Sixteen-position walk-through is not given here as a count; the title follows.# Mutations in a nanobody against a DUF4160 domain-containing protein

The target is a DUF4160 domain-containing protein from bacteria.

Target sequence: MRIINIHSPDIKQYQEFYTMPIIARFYGIIIKMFFIQSEHQPPHFHAIYGEYNAIFAIESLEMIEGDLPKRAYAFIAEWAQEHQQELLDMWNTQEFKQLPGLE

Starting nanobody, with each chain numbered sequentially from its first residue: QVQLVESGGGLVQPRGSLRLSCAASGFTLKDYIVSWYRQAPGKEREMVSTISPRKDRTNYSDSVKGRFTISRDNAKNTVYLHMNSLKPEDTAVYYCNARYYRTSPWGQGTQVTVSS

Folding the sequences together gives this model.
């Protein structure tokens, strides 16, 4: 019988995912940003659309991990380009706030 | 094949003006986010300006705000960067990049030199 250790990487990743703040919502898309920065990744955010999940670099708007339908990508990229400086500011300060969705 | 070709660079005196063009061939720019980057010798490439495909929303780096204007002409399949009040610090090779989904072609660059 295996006992789940509360300090295991799986539980920690699970807790981090559920505590990520929602930055914006639009067209069935949810934008989230991590509280904990990684030194080895560029400034980034997560986009969730149904079962799809992707990570976007804020500066290049490249999908650096995951995948999304082209239509969802287009909405996310347009939104992120409009709010790019605000996203960078939140990343650098770790002070998260909600942003308006795509109109 | 898919190409972006920058043009309009040259030698200009301080406080002068230039207009750069980024023309696409082999594909249509209308759905692409188009960005201008620049790279001075010994420095990292930096973003200068971007323009979105929808509503032509624009962004600028702090170093060029108020001096540069990006615009899009879909009929000519071209994006422009109007550069005013040029400074020696603007001296660089200027690159055009277009991004849509996983496609991100780059141009080969055009030199802008601002000298006294």
């Amino acid at each position: 019988m295996r006992i789940i250790n509360i300090h295991s990487p799986d539980i920690k990743q699970y807790q981090e995912f559920y505590t990520m703040p929602i930055i914006a919502r639009f067209y069935g898309i949810i934008i989230k940003m991590f509280f904990i920065q990684s030194e080895h990744q560029p400034p980034h955010f997560h986009a969730i659309y149904g079962e799809y999940n992707a990570i976007f670099a804020i500066e290049s708007l490249e999908m650096i991990e995951g995948d999304l339908p082209k239509r969802a990508y287009a909405f996310i990229a347009e939104w992120a380009q409009e709010h790019q400086q605000e996203l960078l500011d939140m990343w650098n300060t770790q002070e998260f706030k909600q942003l308006p969705g795509l109109e | 094949q898919v190409q972006l070709v920058e043009s309009g660079g040259g030698l200009v005196q301080p406080r002068g003006s230039l207009r750069l063009s980024c023309a696409a061939s082999g594909f249509t720019l209308k759905d692409y986010i188009v960005s201008w980057y620049r790279q001075a010798p010994g420095k990292e490439r930096e973003m200068v300006s971007t323009i979105s495909p929808r509503k032509d929303r624009t962004n600028y780096s702090d170093s060029v705000k108020g001096r540069f204007t990006i615009s899009r002409d879909n009929a000519k399949n071209t994006v422009y960067l109007h550069m005013n009040s040029l400074k020696p610090e603007d001296t660089a090779v200027y690159y055009c990049n277009a991004r849509y989904y996983r496609t991100s072609p780059w141009g080969q660059g055009t030199q802008v030199t601002v000298s006294s």

Every structure and every binding outcome described here was computed by a model; none was measured in a laboratory.

1. The first design carried the mutation R102L, in CDR3 of the binder. In the starting design, which was the first running best, R102 packed on the target's M63, formed a salt bridge with its D67, and used its side chain to hydrogen-bond the backbone of G66. Grafting R102L onto the running best loosened its predicted grip on the target, so the starting design stayed in place. L102 had no reliably modelled position. The likely reason is charge: leucine is hydrophobic and cannot pair with the acidic D67.

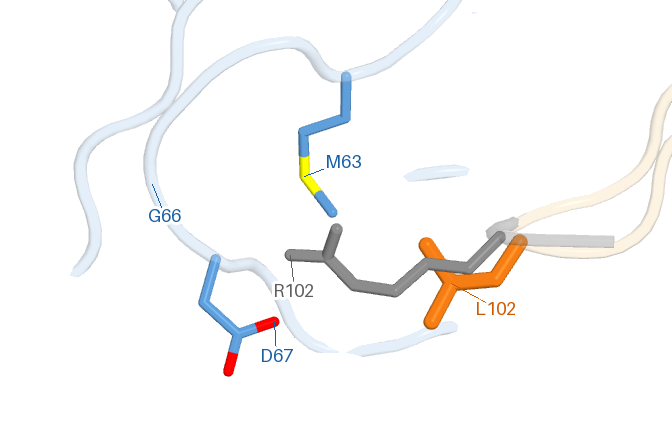
Close-up of R102L, with the old side chain in gray, the new one in orange and the target's M63, G66 and D67 in blue. Each close-up shows one of several predicted models, with close polar atoms joined by dashes; some don't hold up in repeat predictions, and the text doesn't count them.

2. The next design carried D56G, in CDR2 of the binder. D56 had no steady contact with the target. Taken alone, the D56G variant was predicted to bind the target more tightly than the running best, and it became the new running best. G56 made no steady contact either. Elsewhere in the binder, S52 gained a hydrogen bond to the target's E78 and the backbone of K55 gained another, while T50 lost its hydrogen bond to Q81. Removing a negative charge close to an acidic stretch of the target may have helped, but the contacts at position 56 itself do not explain the gain.

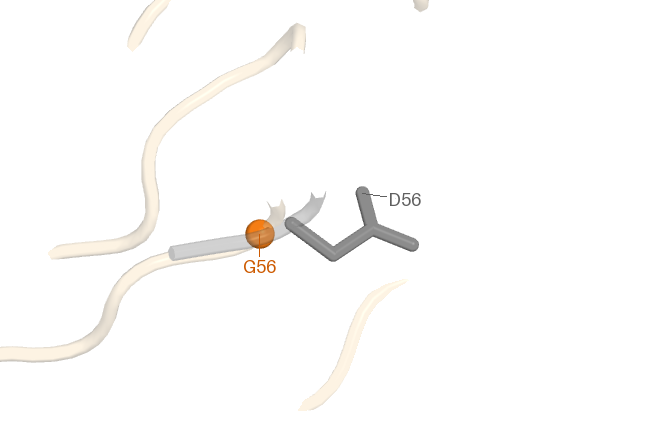
Close-up of D56G, where no target residue lies close enough to be drawn.

3. The third design carried R99E, in the binder's CDR3. R99 packed on the target's L61 and E62, and its side chain hydrogen-bonded the backbone of S60. The predicted affinity of the R99E variant, set against the running best, came out far behind, and the D56G design was kept. E99 could not be placed with confidence. The mutation swapped a positive charge for a negative one beside the target's E62, so repulsion between like charges is a plausible cause.

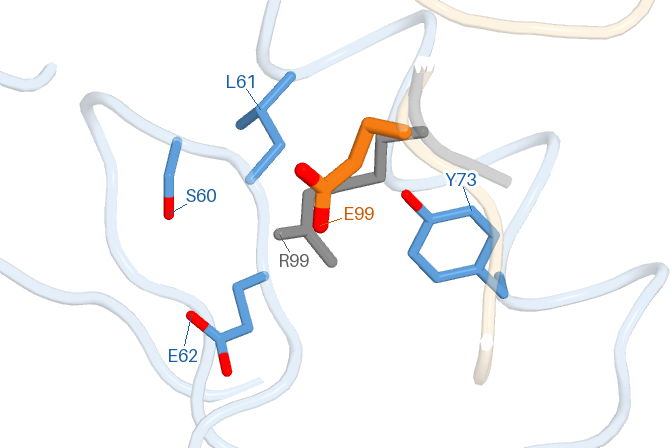
Close-up of R99E, with the variant laid onto the earlier design's pose and the target's S60, L61, E62 and Y73 drawn.

4. Next came R54L, in the binder's CDR2. R54 packed on the target's E78 and hydrogen-bonded it through its own backbone, while its side chain hydrogen-bonded the backbone of E103. Quick pass on R54L: it seemed to help predicted binding, and the design carrying D56G and R54L became the running best. L54 kept the backbone hydrogen bond to E78 and packed on both E78 and F75, while the binder's K55 now packed on E78 too. The hydrophobic leucine probably suited F75 well enough to outweigh the lost contact with E103.

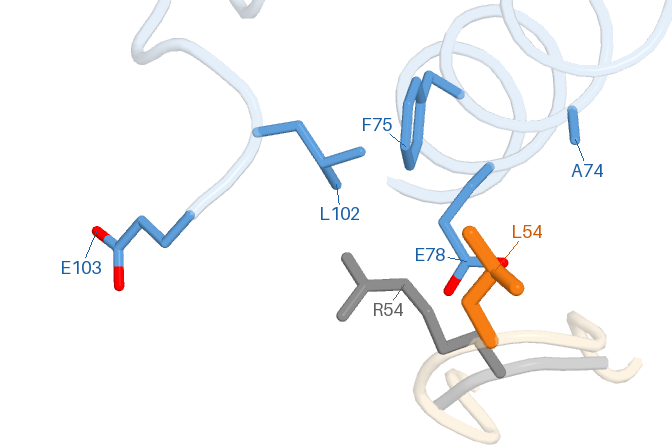
Close-up of R54L, with the target's A74, F75, E78, L102 and E103 drawn.

5. This design carried Y100L, in the binder's CDR3. Y100 packed on the target's K70 and Y73. It seems that Y100L, when placed in the running best, was strongly unfavorable to predicted binding, and the running best did not change. L100 made only slight contact with Y73, and the whole pose shifted. In the binder, R57 lost its backbone hydrogen bond to Q81, R99 stopped packing on L61, and Y101 stopped packing on K70. Leucine lacks the broad aromatic ring of tyrosine, which probably left too little surface against K70 and Y73.

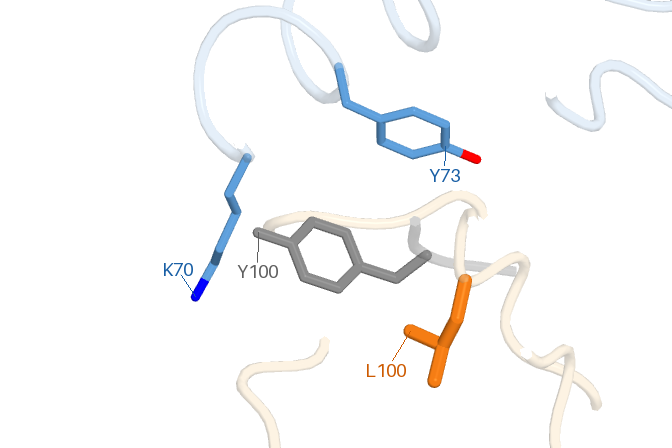
Close-up of Y100L, with the target's K70 and Y73 drawn.

6. Here the mutation was P53F, in the binder's CDR2. P53 sat at the edge of the contact, only grazing the target's E78. According to the structural model, P53F sharply decreased binding to the target, and the running best was retained. F53 had no dependable position in the model, so the contacts do not show what went wrong. One possibility is size: phenylalanine is much bulkier than proline and may not have fitted.

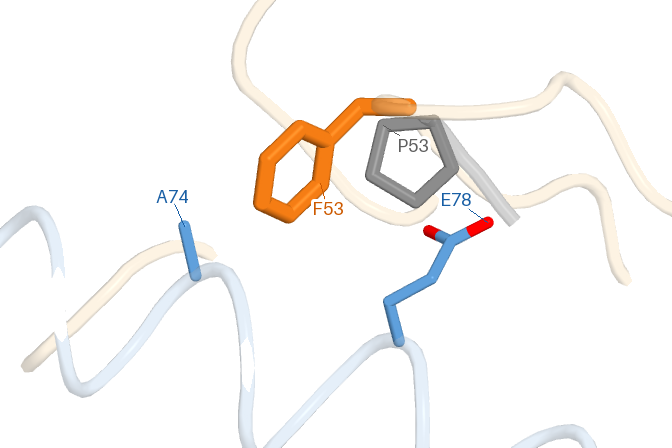
Close-up of P53F, with the target's A74 and E78 drawn.

7. The following design carried K55R, also in the binder's CDR2. K55 hydrogen-bonded the target's E78 through its backbone, packed on E78 and L102, and formed a salt bridge with E82. Grafting K55R onto the running best left its predicted grip on the target about the same, and the mutation was not carried forward. R55 kept the backbone hydrogen bond and the packing. It lost the salt bridge with E82 but packed on E103 and hydrogen-bonded that residue's backbone with its side chain. Both side chains are long and positively charged, which probably explains the even result.

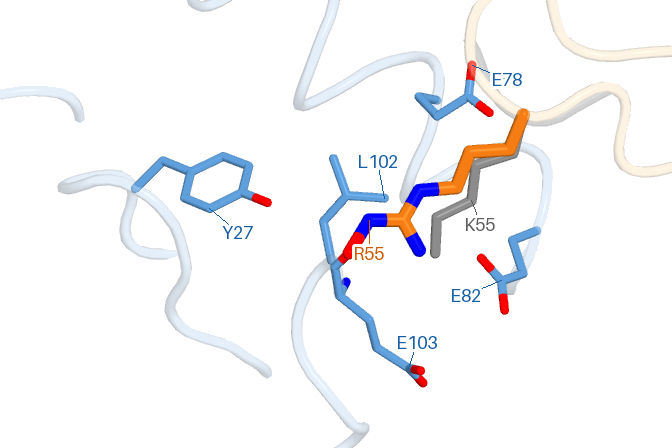
Close-up of K55R, with the target's Y27, E78, E82, L102 and E103 drawn.

8. Position 102 in the binder's CDR3 came up again, this time as R102Q. In the running best, R102 still packed on the target's M63, bridged to D67 and hydrogen-bonded the backbone of G66 with its side chain. Taken alone, the R102Q variant was predicted to bind the target less tightly than the running best, which therefore stood. Q102 made only a glancing contact with D67. Glutamine is polar but uncharged, so, as with R102L, the loss of the positive charge opposite D67 is the likely reason.

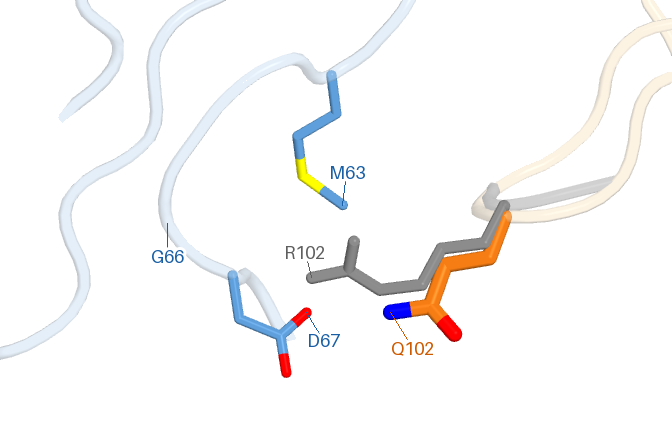
Close-up of R102Q, with the target's M63, G66 and D67 drawn.

9. Next was Y101G, in the binder's CDR3. Y101 packed on the target's M63, K70 and Y73, hydrogen-bonded D67, and made a backbone hydrogen bond to Y73. The predicted affinity of the Y101G variant, set against the running best, came out far behind, and the running best was kept. G101 made only slight contact with M63. The binder's R99 lost its packing on L61, and R102 lost both its packing on M63 and its hydrogen bond to G66. New contacts from D31 to K70, P53 to A77 and R57 to E78 did not make up for this. Glycine has no side chain to replace what tyrosine supplied.

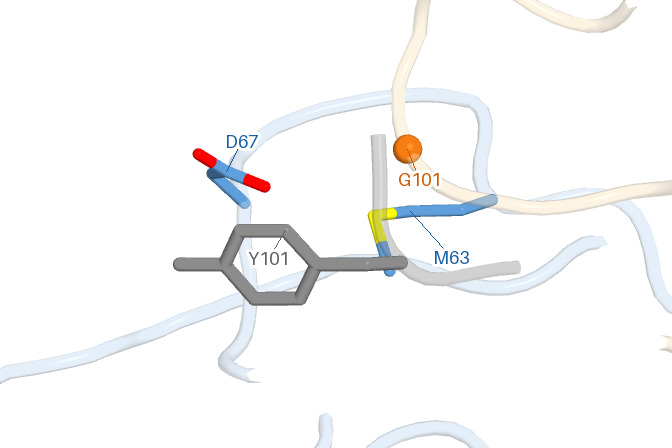
Close-up of Y101G, with the old binder laid onto the new pose and the target's M63 and D67 drawn.

10. The same tyrosine was then replaced in Y101L, starting again from its contacts with the target's M63, K70, Y73 and D67. Quick pass on Y101L: it seemed to hurt predicted binding badly, and the running best remained. L101 still packed on M63, but its contacts with K70, Y73 and D67 were gone. The binder's R99 and R102 lost the same contacts as in Y101G, while P53 gained packing on A74, A77 and E78. Leucine is hydrophobic but has neither an aromatic ring nor a hydroxyl group, so it could probably do only part of tyrosine's job.

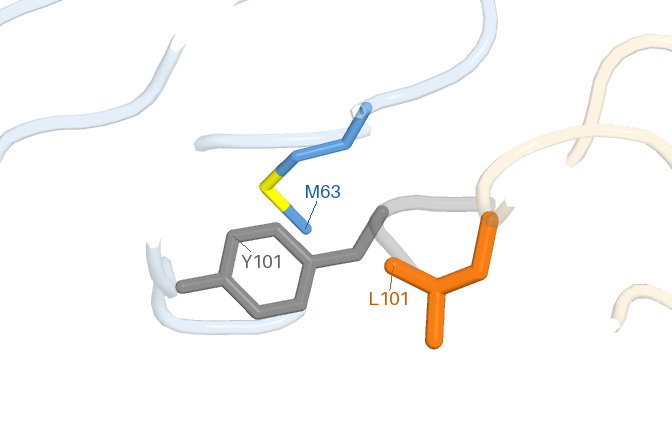
Close-up of Y101L, with the old binder laid onto the new pose and the target's M63 drawn.

11. This design carried N59Y, in the binder's CDR2. The side chain of N59 hydrogen-bonded the backbone of the target's Q81. It seems that N59Y, when placed in the running best, was nearly inconsequential for predicted binding, and it was not carried forward. Y59 packed on Q81 and E82 instead of making that hydrogen bond, and the binder's R57 lost its own backbone hydrogen bond to Q81. The larger aromatic surface probably offset the lost polar contacts.

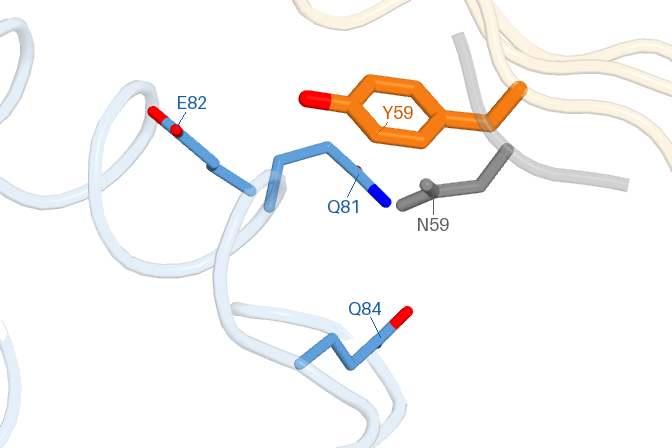
Close-up of N59Y, with the target's Q81, E82 and Q84 drawn.

12. Position 101 in the binder's CDR3 was changed once more, to Y101E, again giving up the tyrosine that packed on the target's M63, K70 and Y73 and hydrogen-bonded D67. According to the structural model, Y101E greatly decreased binding to the target, and the running best was unchanged. E101 packed on M63 but placed its negative charge close to that of D67. The binder's R102 lost its salt bridge with D67 and its packing on M63. New contacts from S52 to Q81 and from P53 to A74 and A77 did not compensate. Repulsion from D67, added to the loss of the aromatic ring, is a reasonable explanation.

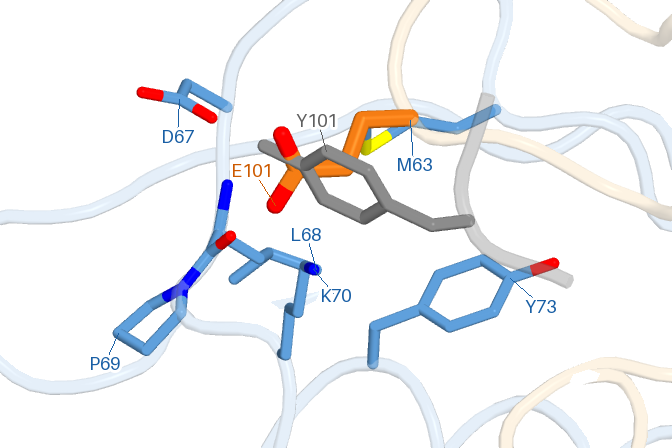
Close-up of Y101E, with the target's M63, D67, L68, P69, K70 and Y73 drawn.

13. Next came T50H, in the binder's CDR2. In the running best, T50 hydrogen-bonded the target's Q81. Grafting T50H onto the running best greatly loosened its predicted grip on the target, and the mutation was dropped. H50 packed on Q81 without the hydrogen bond. Histidine is larger than threonine and may have crowded this spot, but the contacts alone do not account for so large a loss.

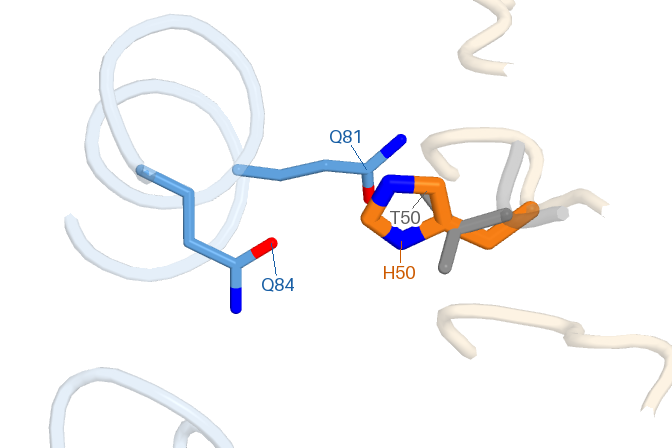
Close-up of T50H, with the target's Q81 and Q84 drawn.

14. This design carried S52Y, in the binder's CDR2. S52 hydrogen-bonded the target's E78. Taken alone, the S52Y variant was predicted to bind the target far less tightly than the running best, which was kept. Y52 had no trustworthy position in the model. Tyrosine is far bulkier than serine, so a lack of room is the likeliest reason, though the model does not show it directly.

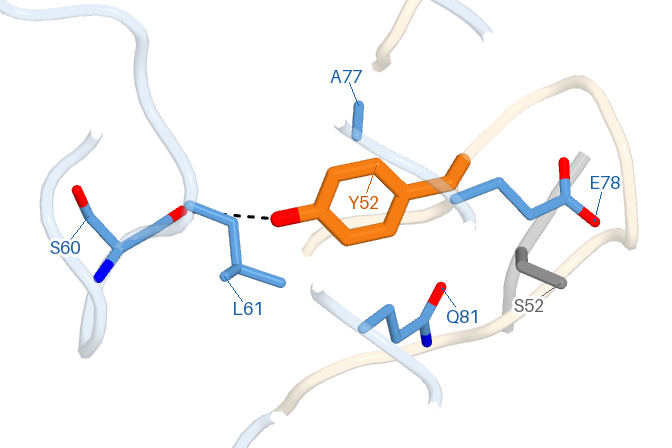
Close-up of S52Y, with the target's S60, L61, A77, E78 and Q81 drawn.

15. Position 50 in the binder's CDR2 was then changed to proline, as T50P, again replacing the threonine that hydrogen-bonded the target's Q81. The predicted affinity of the T50P variant, set against the running best, came out about even, and the running best stayed as it was. P50 packed on Q81 but made no hydrogen bond. The compact proline was apparently tolerated, which suggests that losing the hydrogen bond was not by itself what hurt T50H.

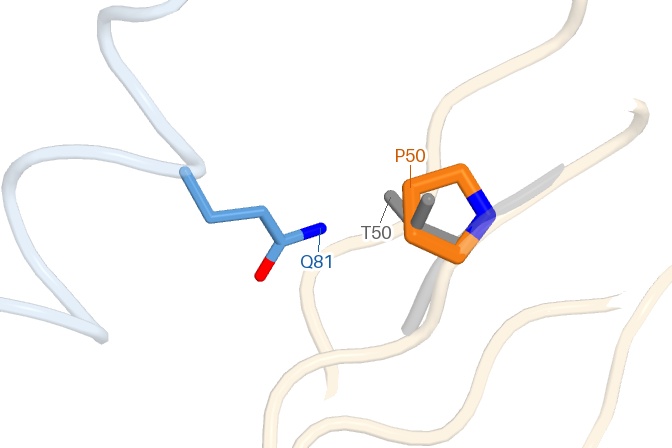
Close-up of T50P, with the target's Q81 drawn.

16. The next design carried S52T, in the binder's CDR2, where S52 hydrogen-bonded the target's E78. Quick pass on S52T: it seemed to help predicted binding, and this design became the running best. T52 kept the hydrogen bond to E78 and also packed on E78 and Q81. The binder's R99 gained packing on S60, while the backbone hydrogen bonds from R57 to Q81 and from Y101 to Y73 were lost. Threonine is only slightly larger than serine and keeps the hydroxyl group, so it probably added contact without crowding.

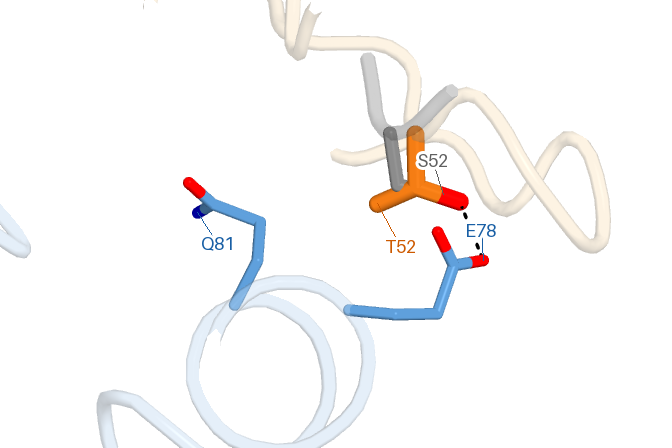
Close-up of S52T, with the target's E78 and Q81 drawn.

The overall best was this last design, which combined S52T, R54L and D56G and was predicted to bind far better than the starting nanobody.

Final sequence: QVQLVESGGGLVQPRGSLRLSCAASGFTLKDYIVSWYRQAPGKEREMVSTITPLKGRTNYSDSVKGRFTISRDNAKNTVYLHMNSLKPEDTAVYYCNARYYRTSPWGQGTQVTVSS

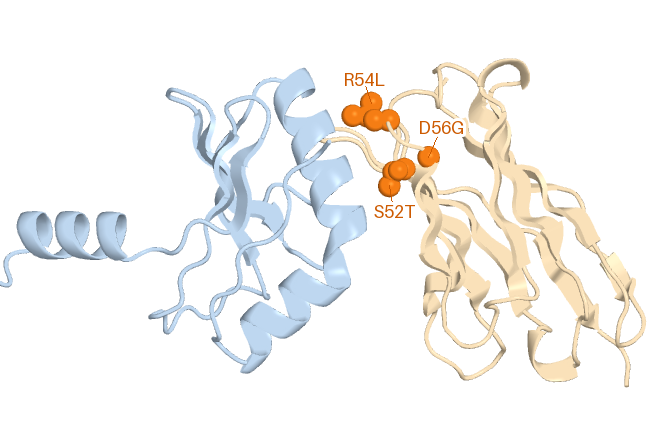
The whole final complex, with the target in pale blue, the binder in pale orange and the side chains that differ from the start shown as orange spheres.

What the predictions favor for this target is a binder that matches two neighboring surfaces. The binder's CDR3 covers the first, around the target's S60 to Y73. Position 101 needs tyrosine, since glycine, leucine and glutamate all fell far behind there. Position 100 also favors tyrosine over leucine, for its packing on K70 and Y73. Position 102 favors arginine, whose charge pairs with D67; neither leucine nor glutamine replaced it. Position 99 favors arginine over glutamate beside E62.

CDR2 covers the second surface, the helix carrying F75, E78, Q81 and E82, along with E103 near the end of the chain. Position 52 favors a small side chain with a hydroxyl group, threonine ahead of serine, and tyrosine is best avoided. Position 54 favors leucine, which reaches F75. Position 55 accepts lysine or arginine, both positively charged. Position 50 tolerates threonine or proline but not histidine, for reasons the contacts leave open. Position 59 accepts asparagine or tyrosine. At position 53, proline is the safer choice over phenylalanine. Glycine is favored over aspartate at position 56, although it touches nothing there.

In general, the predictions advise against negative charge facing this acidic target and against bulky residues at tight CDR2 positions. They also advise against trimming the CDR3 tyrosines.